A tryptophan, surrounded by leucines, a valine and a methionine, marked the binding site on this target, a peptidase C39 domain-containing protein from Planctomycetes bacterium Pan216.

The target sequence was: MGSEEPARVMRHVPQRTKVDCGVAVLAMLADVSYKRAERTLREVSFMPPGLIGDGVTEQNLLLSLVQLTSQWWQLGFGGGTSLAEWERPEDRAAIVVSPNGRTNLHWVAYEKGEIYDPHSDGSCSLVDYERAHWKVKTTLRRDQSKLGEFQLRQMEAFRIF

The starting design, a 63-residue minibinder, was: MDRELERALIIIFAGTPEKDAEKIFEKLEKVRGNEKAMRKIIREARKKLEKKAKKHGVDFFII

Predicted structure:
């Protein structure tokens, strides 16, 4: 690519409430509007439709990401590491961060060294991120490798009956 | 396969190590077309993942 297009691949989407960071992260990672992200999360919820107010669970974000992107996403657990020490994937990810790994849980998006915090006005590099010392609790990484493609094909094979 | 079954499979395979996931796929293939048998295999795999997730402080599957 020899174009002058901006290098930024992912649009920053701010959160609109104190508890909807997961909605914003979904919108950013799936490249959809906030409204479409919110609707999708309500659709995949195991709770009755319309129950978003308690924050976005890892389960519901995972299901929404797969549905909206038709791509594979892999669940990981942080194991006590800080975001600064976290082994960075080559592809985009959703990350739950917490000061102690248990409370004040917050969703952020990651891509190519940049953190997209819904609480902030824009993205910043991970090395400059004010919460880089927070613990990584859970991750959802996009997996476009041959393994991720294989997993998607297996799901489709079982869907077709 | 209904939406509930598809969602359970997505969760299980997203959270299960590759070698264990391959074994689950093999079991599911052996019972392809038998929804009751498939649901039993999926339920057992889901319970294992839920136990692991809780061990890491994740209430991922509580309903």
């Amino acid at each position: 690519m020899g174009s002058e297009e901006p290098a930024r691949v992912m649009r920053h989407v701010p959160q609109r409430t104190k508890v909807d960071c997961g909605v914003a992260v979904l919108a950013m990672l799936a490249d959809v509007s906030y409204k479409r992200a919110e609707r999708t999360l309500r659709e995949v919820s195991f709770m009755p439709p319309g129950l978003i107010g308690d924050g976005v669970t890892e389960q519901n974000l995972l299901l929404s990401l797969v549905q909206l992107t038709s791509q594979w996403w892999q669940l990981g657990f942080g194991g006590g590491t800080s975001l600064a020490e976290w082994e960075r994937p080559e592809d985009r990810a959703a990350i739950v961060v917490s000061p102690n790994g248990r409370t004040n849980l917050h969703w952020v998006a990651y891509e190519k060294g940049e953190i997209y915090d819904p609480h902030s006005d824009g993205s910043c590099s991970l090395v400059d991120y004010e919460r880089a010392h927070w613990k990584v609790k859970t991750t959802l990484r996009r997996d476009q490798s041959k393994l991720g493609e294989f997993q998607l094909r297996q799901m489709e094979a079982f869907r077709i009956f | 396969m209904d939406r509930e079954l598809e969602r359970a499979l997505i969760i299980i395979f997203a959270g299960t190590p590759e070698k264990d996931a391959e074994k689950i796929f093999e079991k599911l293939e052996k019972v392809r077309g038998n929804e009751k048998a498939m649901r039993k295999i999926i339920r057992e795999a889901r319970k294992k993942l839920e136990k692991k997730a809780k061990k890491h402080g994740v209430d991922f599957f509580i309903i």

Every structure and every change in binding described here came from computation, not laboratory measurement.

The binder's first helix laid I10, F13 and A14 around that tryptophan, target W72. Its second helix met target L147, Q154 and F158, its third gathered around target F77, and its tail reached target F46, Q59 and L75. Each candidate was made from, and compared with, the best design so far, called the baseline.

I'd call M1R+F60T a predicted loser for binding the target. Binder position 1 had no lasting contact as either residue. In the tail, F60 had rested against target Q59 and L75, and the smaller, polar threonine held neither. Losing that cover was the likelier cause, though the mutations were not tested separately.

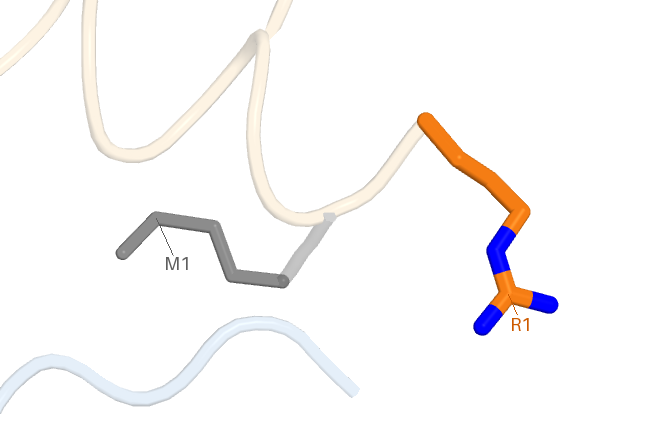
M1R, with the old binder laid onto the new pose, the old side chain gray and the new orange; target residues, blue in other close-ups, are too distant to appear. Only one of the repeated predictions is pictured each time, with dashes for its possible hydrogen bonds; the text goes by what most predictions agree on, which may be fewer bonds.

Incorporating I11L+A53D was predicted to reduce affinity sharply. Leucine kept position 11's contacts with target Q59 and L63. Aspartate gave up alanine's contact with target F77, binder K52 also left that ring, and the pose shifted. A carboxylate is costly to bury against phenylalanine, which made A53D the stronger suspect.

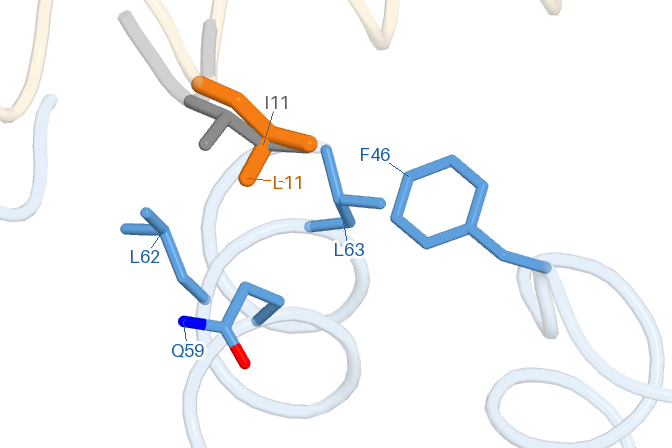
I11L beside target F46, Q59, L62 and L63.

K52Y seemed to leave predicted affinity intact and was not kept. Tyrosine lay against target F77 as lysine had, so a ring and a long hydrocarbon stem apparently served alike. Elsewhere, new contacts around the binder's third helix came with losses along its first.

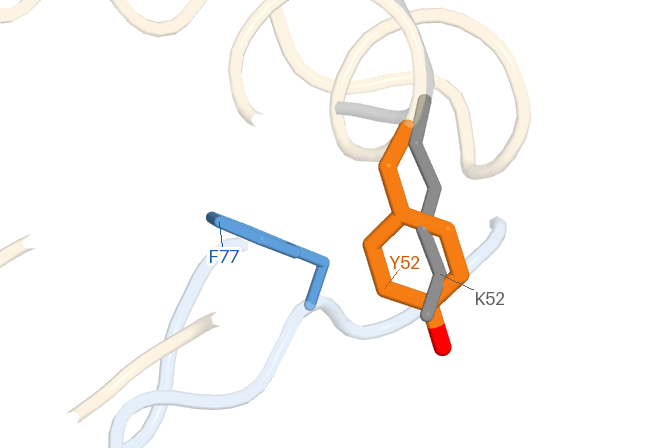
K52Y beside target F77, with the old binder laid onto the new pose.

I'd call H56L neutral for predicted binding, so the starting design remained the baseline. Leucine preserved histidine's contact with target F77 and also reached target G79, while the binder's first helix traded some contacts for others. This position evidently did not require a ring.

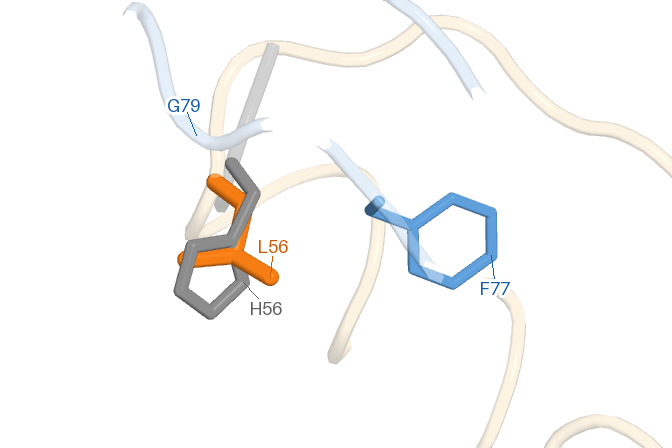
H56L beside target F77 and G79, with the old binder laid onto the new pose.

Incorporating R7A+A14S boosted computed affinity, and the pair became the baseline. Serine retained alanine's backbone hydrogen bonds and added side-chain bonds to the backbone of target W73 and L75. A small hydroxyl can satisfy such groups while taking little extra room. Shortening binder R7 removed its bond to the backbone of target E43, but binder R3 stepped in, bonding to the backbone of E43 and S45, and the new alanine sat against target F46 and L63. Either mutation, or both, could have supplied the gain.

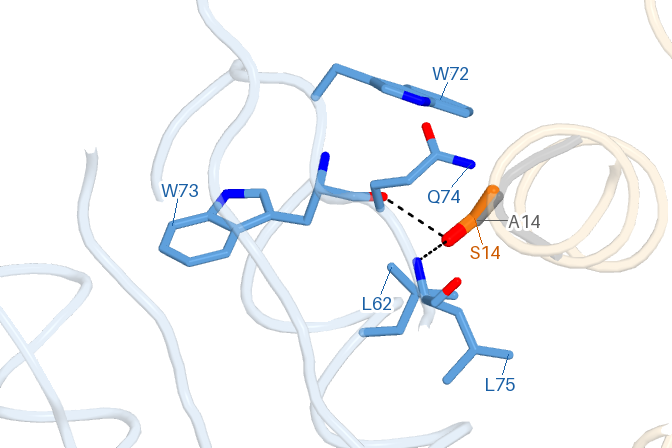
A14S among target L62, W72, W73, Q74 and L75.

E18D+F61G seemed to diminish predicted affinity greatly. The shorter aspartate only grazed target L147. Glycine kept position 61's backbone hydrogen bond to target Q59 but lost the ring's contact with target M47. Glycine also makes a chain more flexible, so it may have raised the cost of ordering the tail.

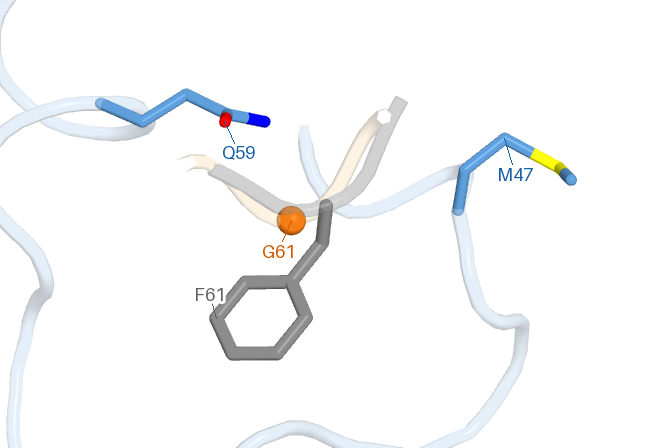
F61G beside target M47 and Q59.

I'd call L28V+F60M a loser for modelled binding. Valine still touched target F158, whereas methionine failed to hold the contacts that binder F60 had made with target Q59 and L75. This echoed the threonine result and suggested that hydrophobicity was not enough at position 60 unless the side chain stayed seated.

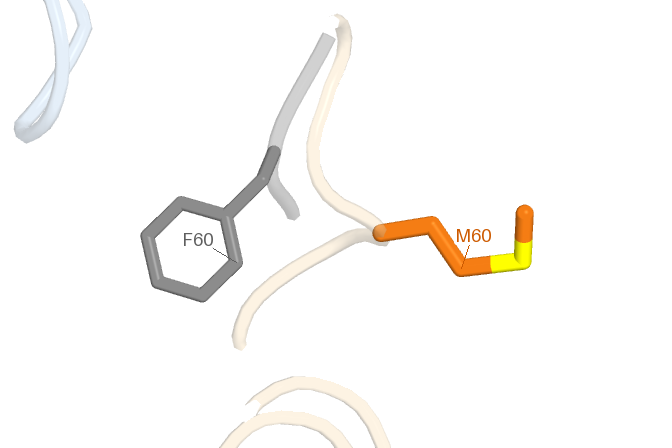
F60M, with the old binder laid onto the new pose and no target residue near enough to draw.

Incorporating I62R reduced the expected affinity. Binder I62 had leaned on target F46, but arginine found no stable partner, and neighbouring binder F61 lost target M47. As a lone mutation, this implicated position 62 directly. A long, charged side chain probably favored water over that nonpolar patch.

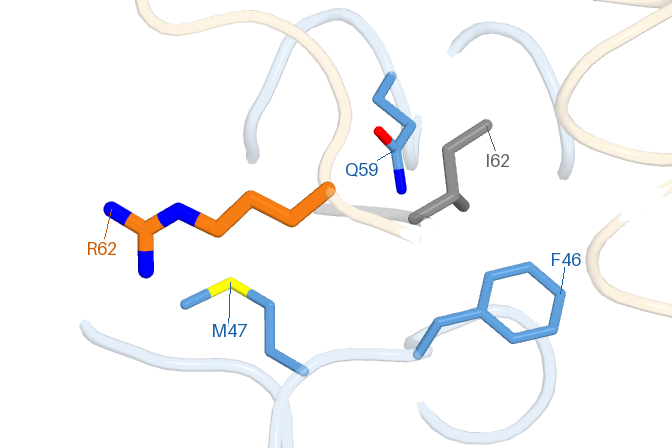
I62R with target F46, M47 and Q59.

I10L+R32M seemed to weaken computed binding severely. Leucine kept isoleucine's contacts with target L62, L63, V66 and W72 and added M155, while methionine settled against target F158 and F161. Meanwhile, binder F61 and I62 lost target M47 and F46. The local gains did not explain the result, a reminder that touching more residues need not mean fitting better.

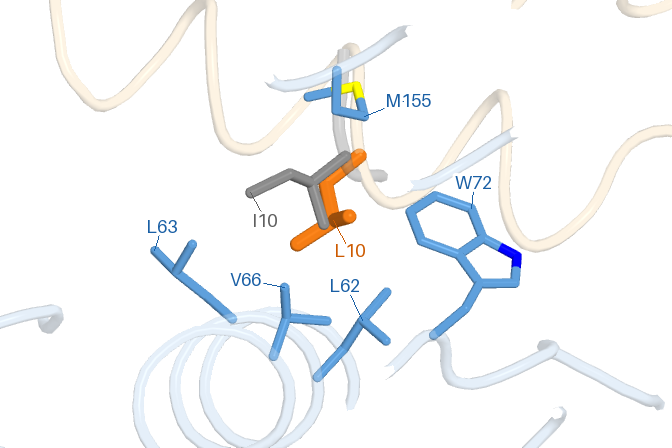
I10L among target L62, L63, V66, W72 and M155.

I'd call F25S a predicted winner, and it was carried forward. On the binder's second helix, phenylalanine had lain across target Q154 and F158. Serine gave up that packing and hydrogen-bonded to Q154, while binder I10 gained target M155 and the tail's contacts rearranged. A small polar residue plausibly suited this glutamine-bearing edge better than a bulky ring.

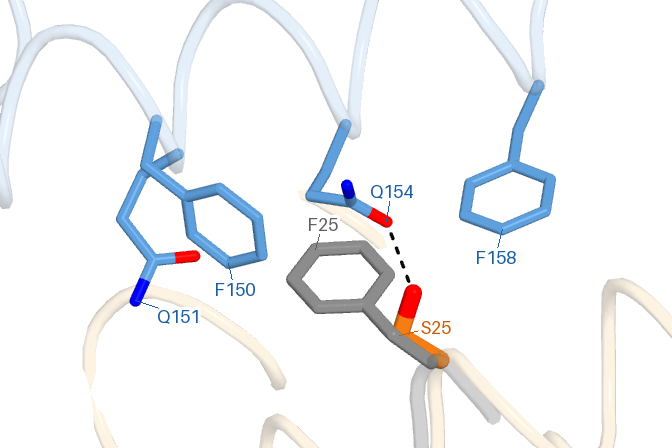
F25S facing target F150, Q151, Q154 and F158.

Incorporating E6N+E18D made little difference to predicted affinity, and neither mutation was kept. Asparagine lost the salt bridge to target R159, suggesting that it contributed little. Aspartate maintained contact with target L147. Its tolerance here pointed toward F61G as the cause of the earlier large drop, although the baseline had since changed.

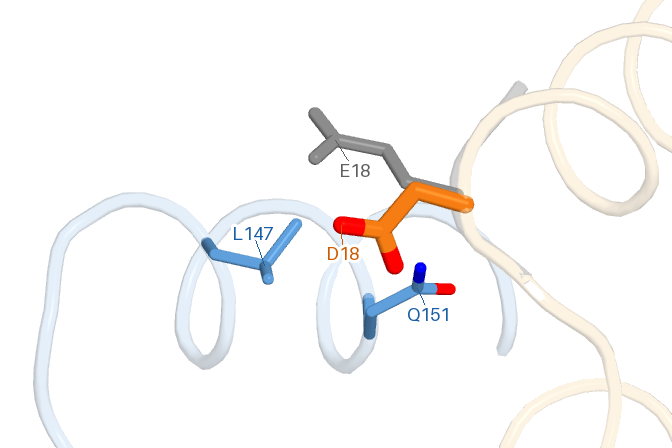
E18D beside target L147 and Q151.

S25T+I62Q seemed to diminish modelled affinity. Threonine touched target Q154 without serine's hydrogen bond. Glutamine preserved the tail's backbone bond to target Q59 but lost target M47, where binder I62 rested in this baseline. Each mutation removed an interaction, so the blame could not be assigned.

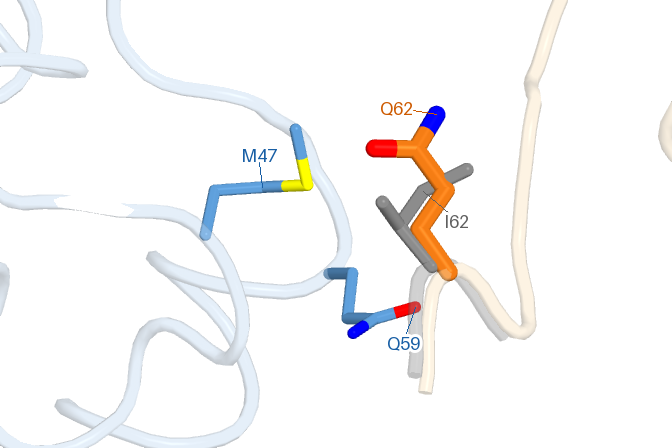
I62Q beside target M47 and Q59.

I'd call I62T a loser for predicted binding. Threonine lost both the contact with target M47 and the backbone bond to target Q59, merely brushing target F46. It branches like isoleucine but is smaller and polar. Together with arginine and glutamine, it suggested that position 62 needed nonpolar bulk.

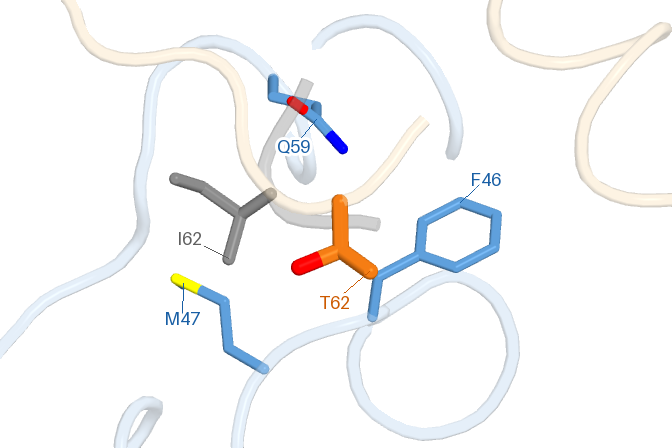
I62T with target F46, M47 and Q59.

Incorporating R3P+E6N lowered computed affinity. Proline could not reproduce arginine's hydrogen bonds to the backbone of target E43 and S45, and it scarcely reached target F46. Asparagine again lost the salt bridge to target R159, and binder L9 left target M155. Because E6N had been tolerated in another pair, R3P was the likelier cause.

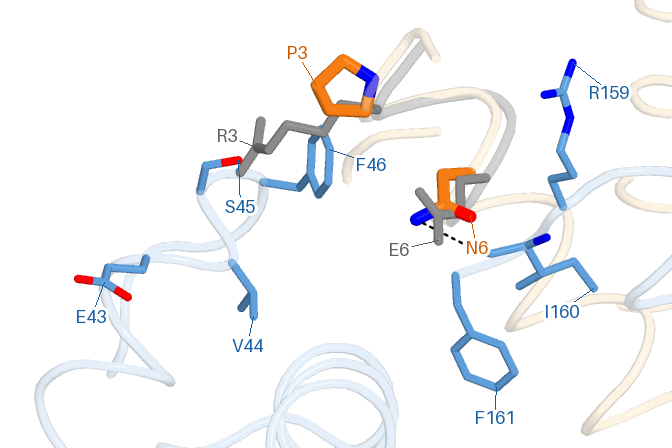
R3P+E6N with target E43, V44, S45, F46, R159, I160 and F161.

F13L+F60L seemed to enhance predicted affinity, and the pair joined the baseline. Binder L13 kept target W72 and Q151 while releasing M155 and F158. Binder L60 released target E58 but held Q59 and L75, as threonine and methionine had not. Elsewhere, binder L49 reached target F77, and binder S25 gained target F150 while losing its bond to Q154. The smaller side chains may have let the helices settle better, though neither mutation could be credited alone.

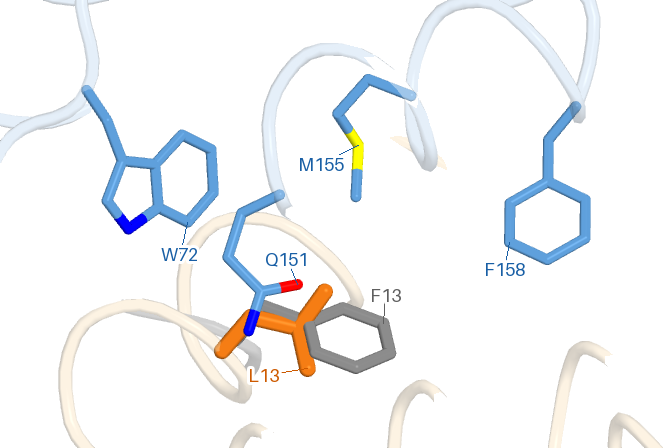
F13L among target W72, Q151, M155 and F158.

I'd call L9A+E18S a loser for computed binding. Alanine still met target M155 and serine still met target L147, but binder I10 lost target V66. Both replacements were shorter and perhaps buried less surface, though the contacts gave no clear explanation.

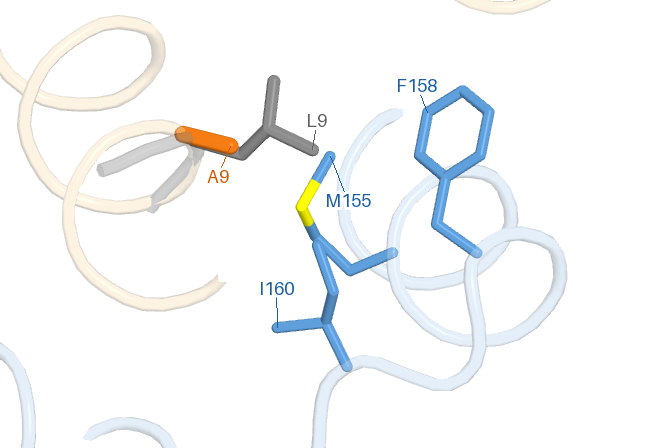
L9A near target M155, F158 and I160.

Incorporating F61Y was predicted to reduce affinity. Tyrosine kept the backbone bond to target Q59 and picked up target M47. However, binder I62 lost M47, and binder L60 lost target Q59 and L75. The added hydroxyl apparently rearranged the tail at its neighbours' expense.

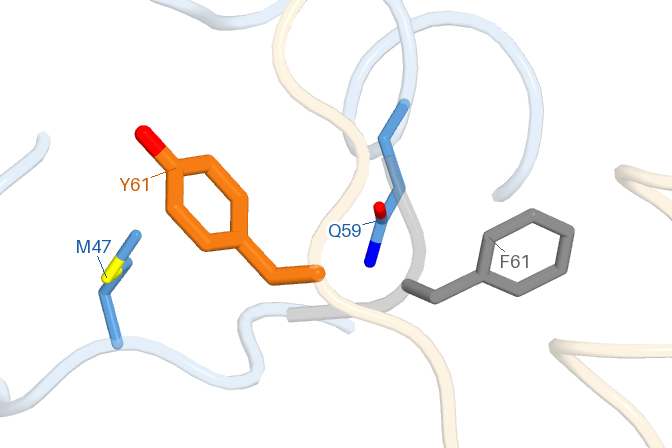
F61Y beside target M47 and Q59.

M1I+I11K seemed to diminish the expected affinity. The new isoleucine reached target F158, and lysine replaced packing against target Q59 with a hydrogen bond. Binder F61 lost its own backbone bond to Q59, while binder R3 and E4 came off target F46. Lysine may have competed with the tail for that glutamine, but its effect was not isolated.

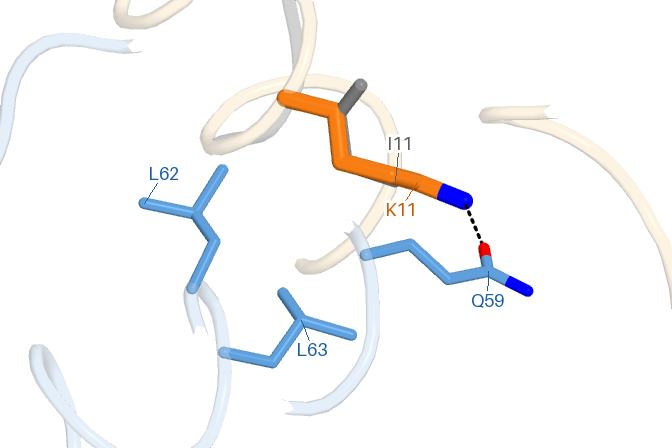
I11K beside target Q59, L62 and L63.

I'd call R3K+S25F a predicted loser for binding the target. Lysine retained target F46 and the bond to the backbone of E43, but missed S45, which arginine's broader tip had also engaged. Phenylalanine spread across target F150, Q151, Q154 and F158, sacrificing the hydrogen bond that serine made to Q151 in this baseline. That agreed with the earlier preference for serine, though both mutations may have contributed.

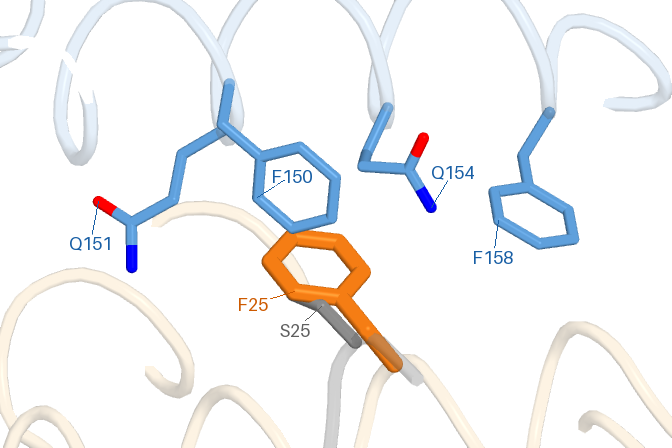
S25F facing target F150, Q151, Q154 and F158.

The best design overall carried R7A+F13L+A14S+F25S+F60L. It was predicted to bind far better than the starting design, with a confidently modelled interface.

Its sequence was: MDRELEAALIIILSGTPEKDAEKISEKLEKVRGNEKAMRKIIREARKKLEKKAKKHGVDLFII

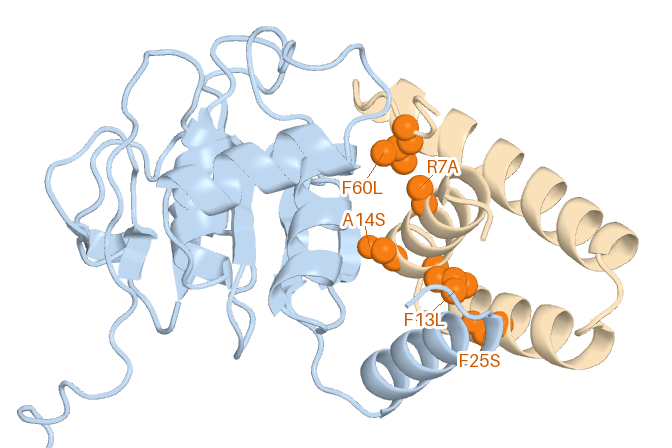
The whole final complex, with the target pale blue, the binder pale orange and the side chains that differ from the start as orange spheres.

Taken together, the predictions favored a first helix with compact hydrophobic residues, binder I10 and L13, against target W72 and its neighbours. Around them, they favored arginine at binder position 3 and serine at 14 to bond to the target's backbone, with alanine at 7 and isoleucine at 11. These preferences all came from paired mutations and so remained tentative. Single mutations gave firmer support to serine over phenylalanine at binder position 25, facing target Q151 and Q154, and to phenylalanine at 61 and isoleucine at 62, near target M47 and Q59. Leucine at binder position 60 kept that tail seated on target Q59 and L75.

Around target F77, the predictions tolerated substitutions at binder positions 52 and 56 but appeared to favor a small, uncharged residue at 53. They argued against polar or charged residues at binder position 62 and tyrosine at 61. With less certainty, they also disfavored proline at 3, lysine at 11, aspartate at 53, threonine or methionine at 60, and glycine at 61, along with the pairs I10L+R32M and L9A+E18S.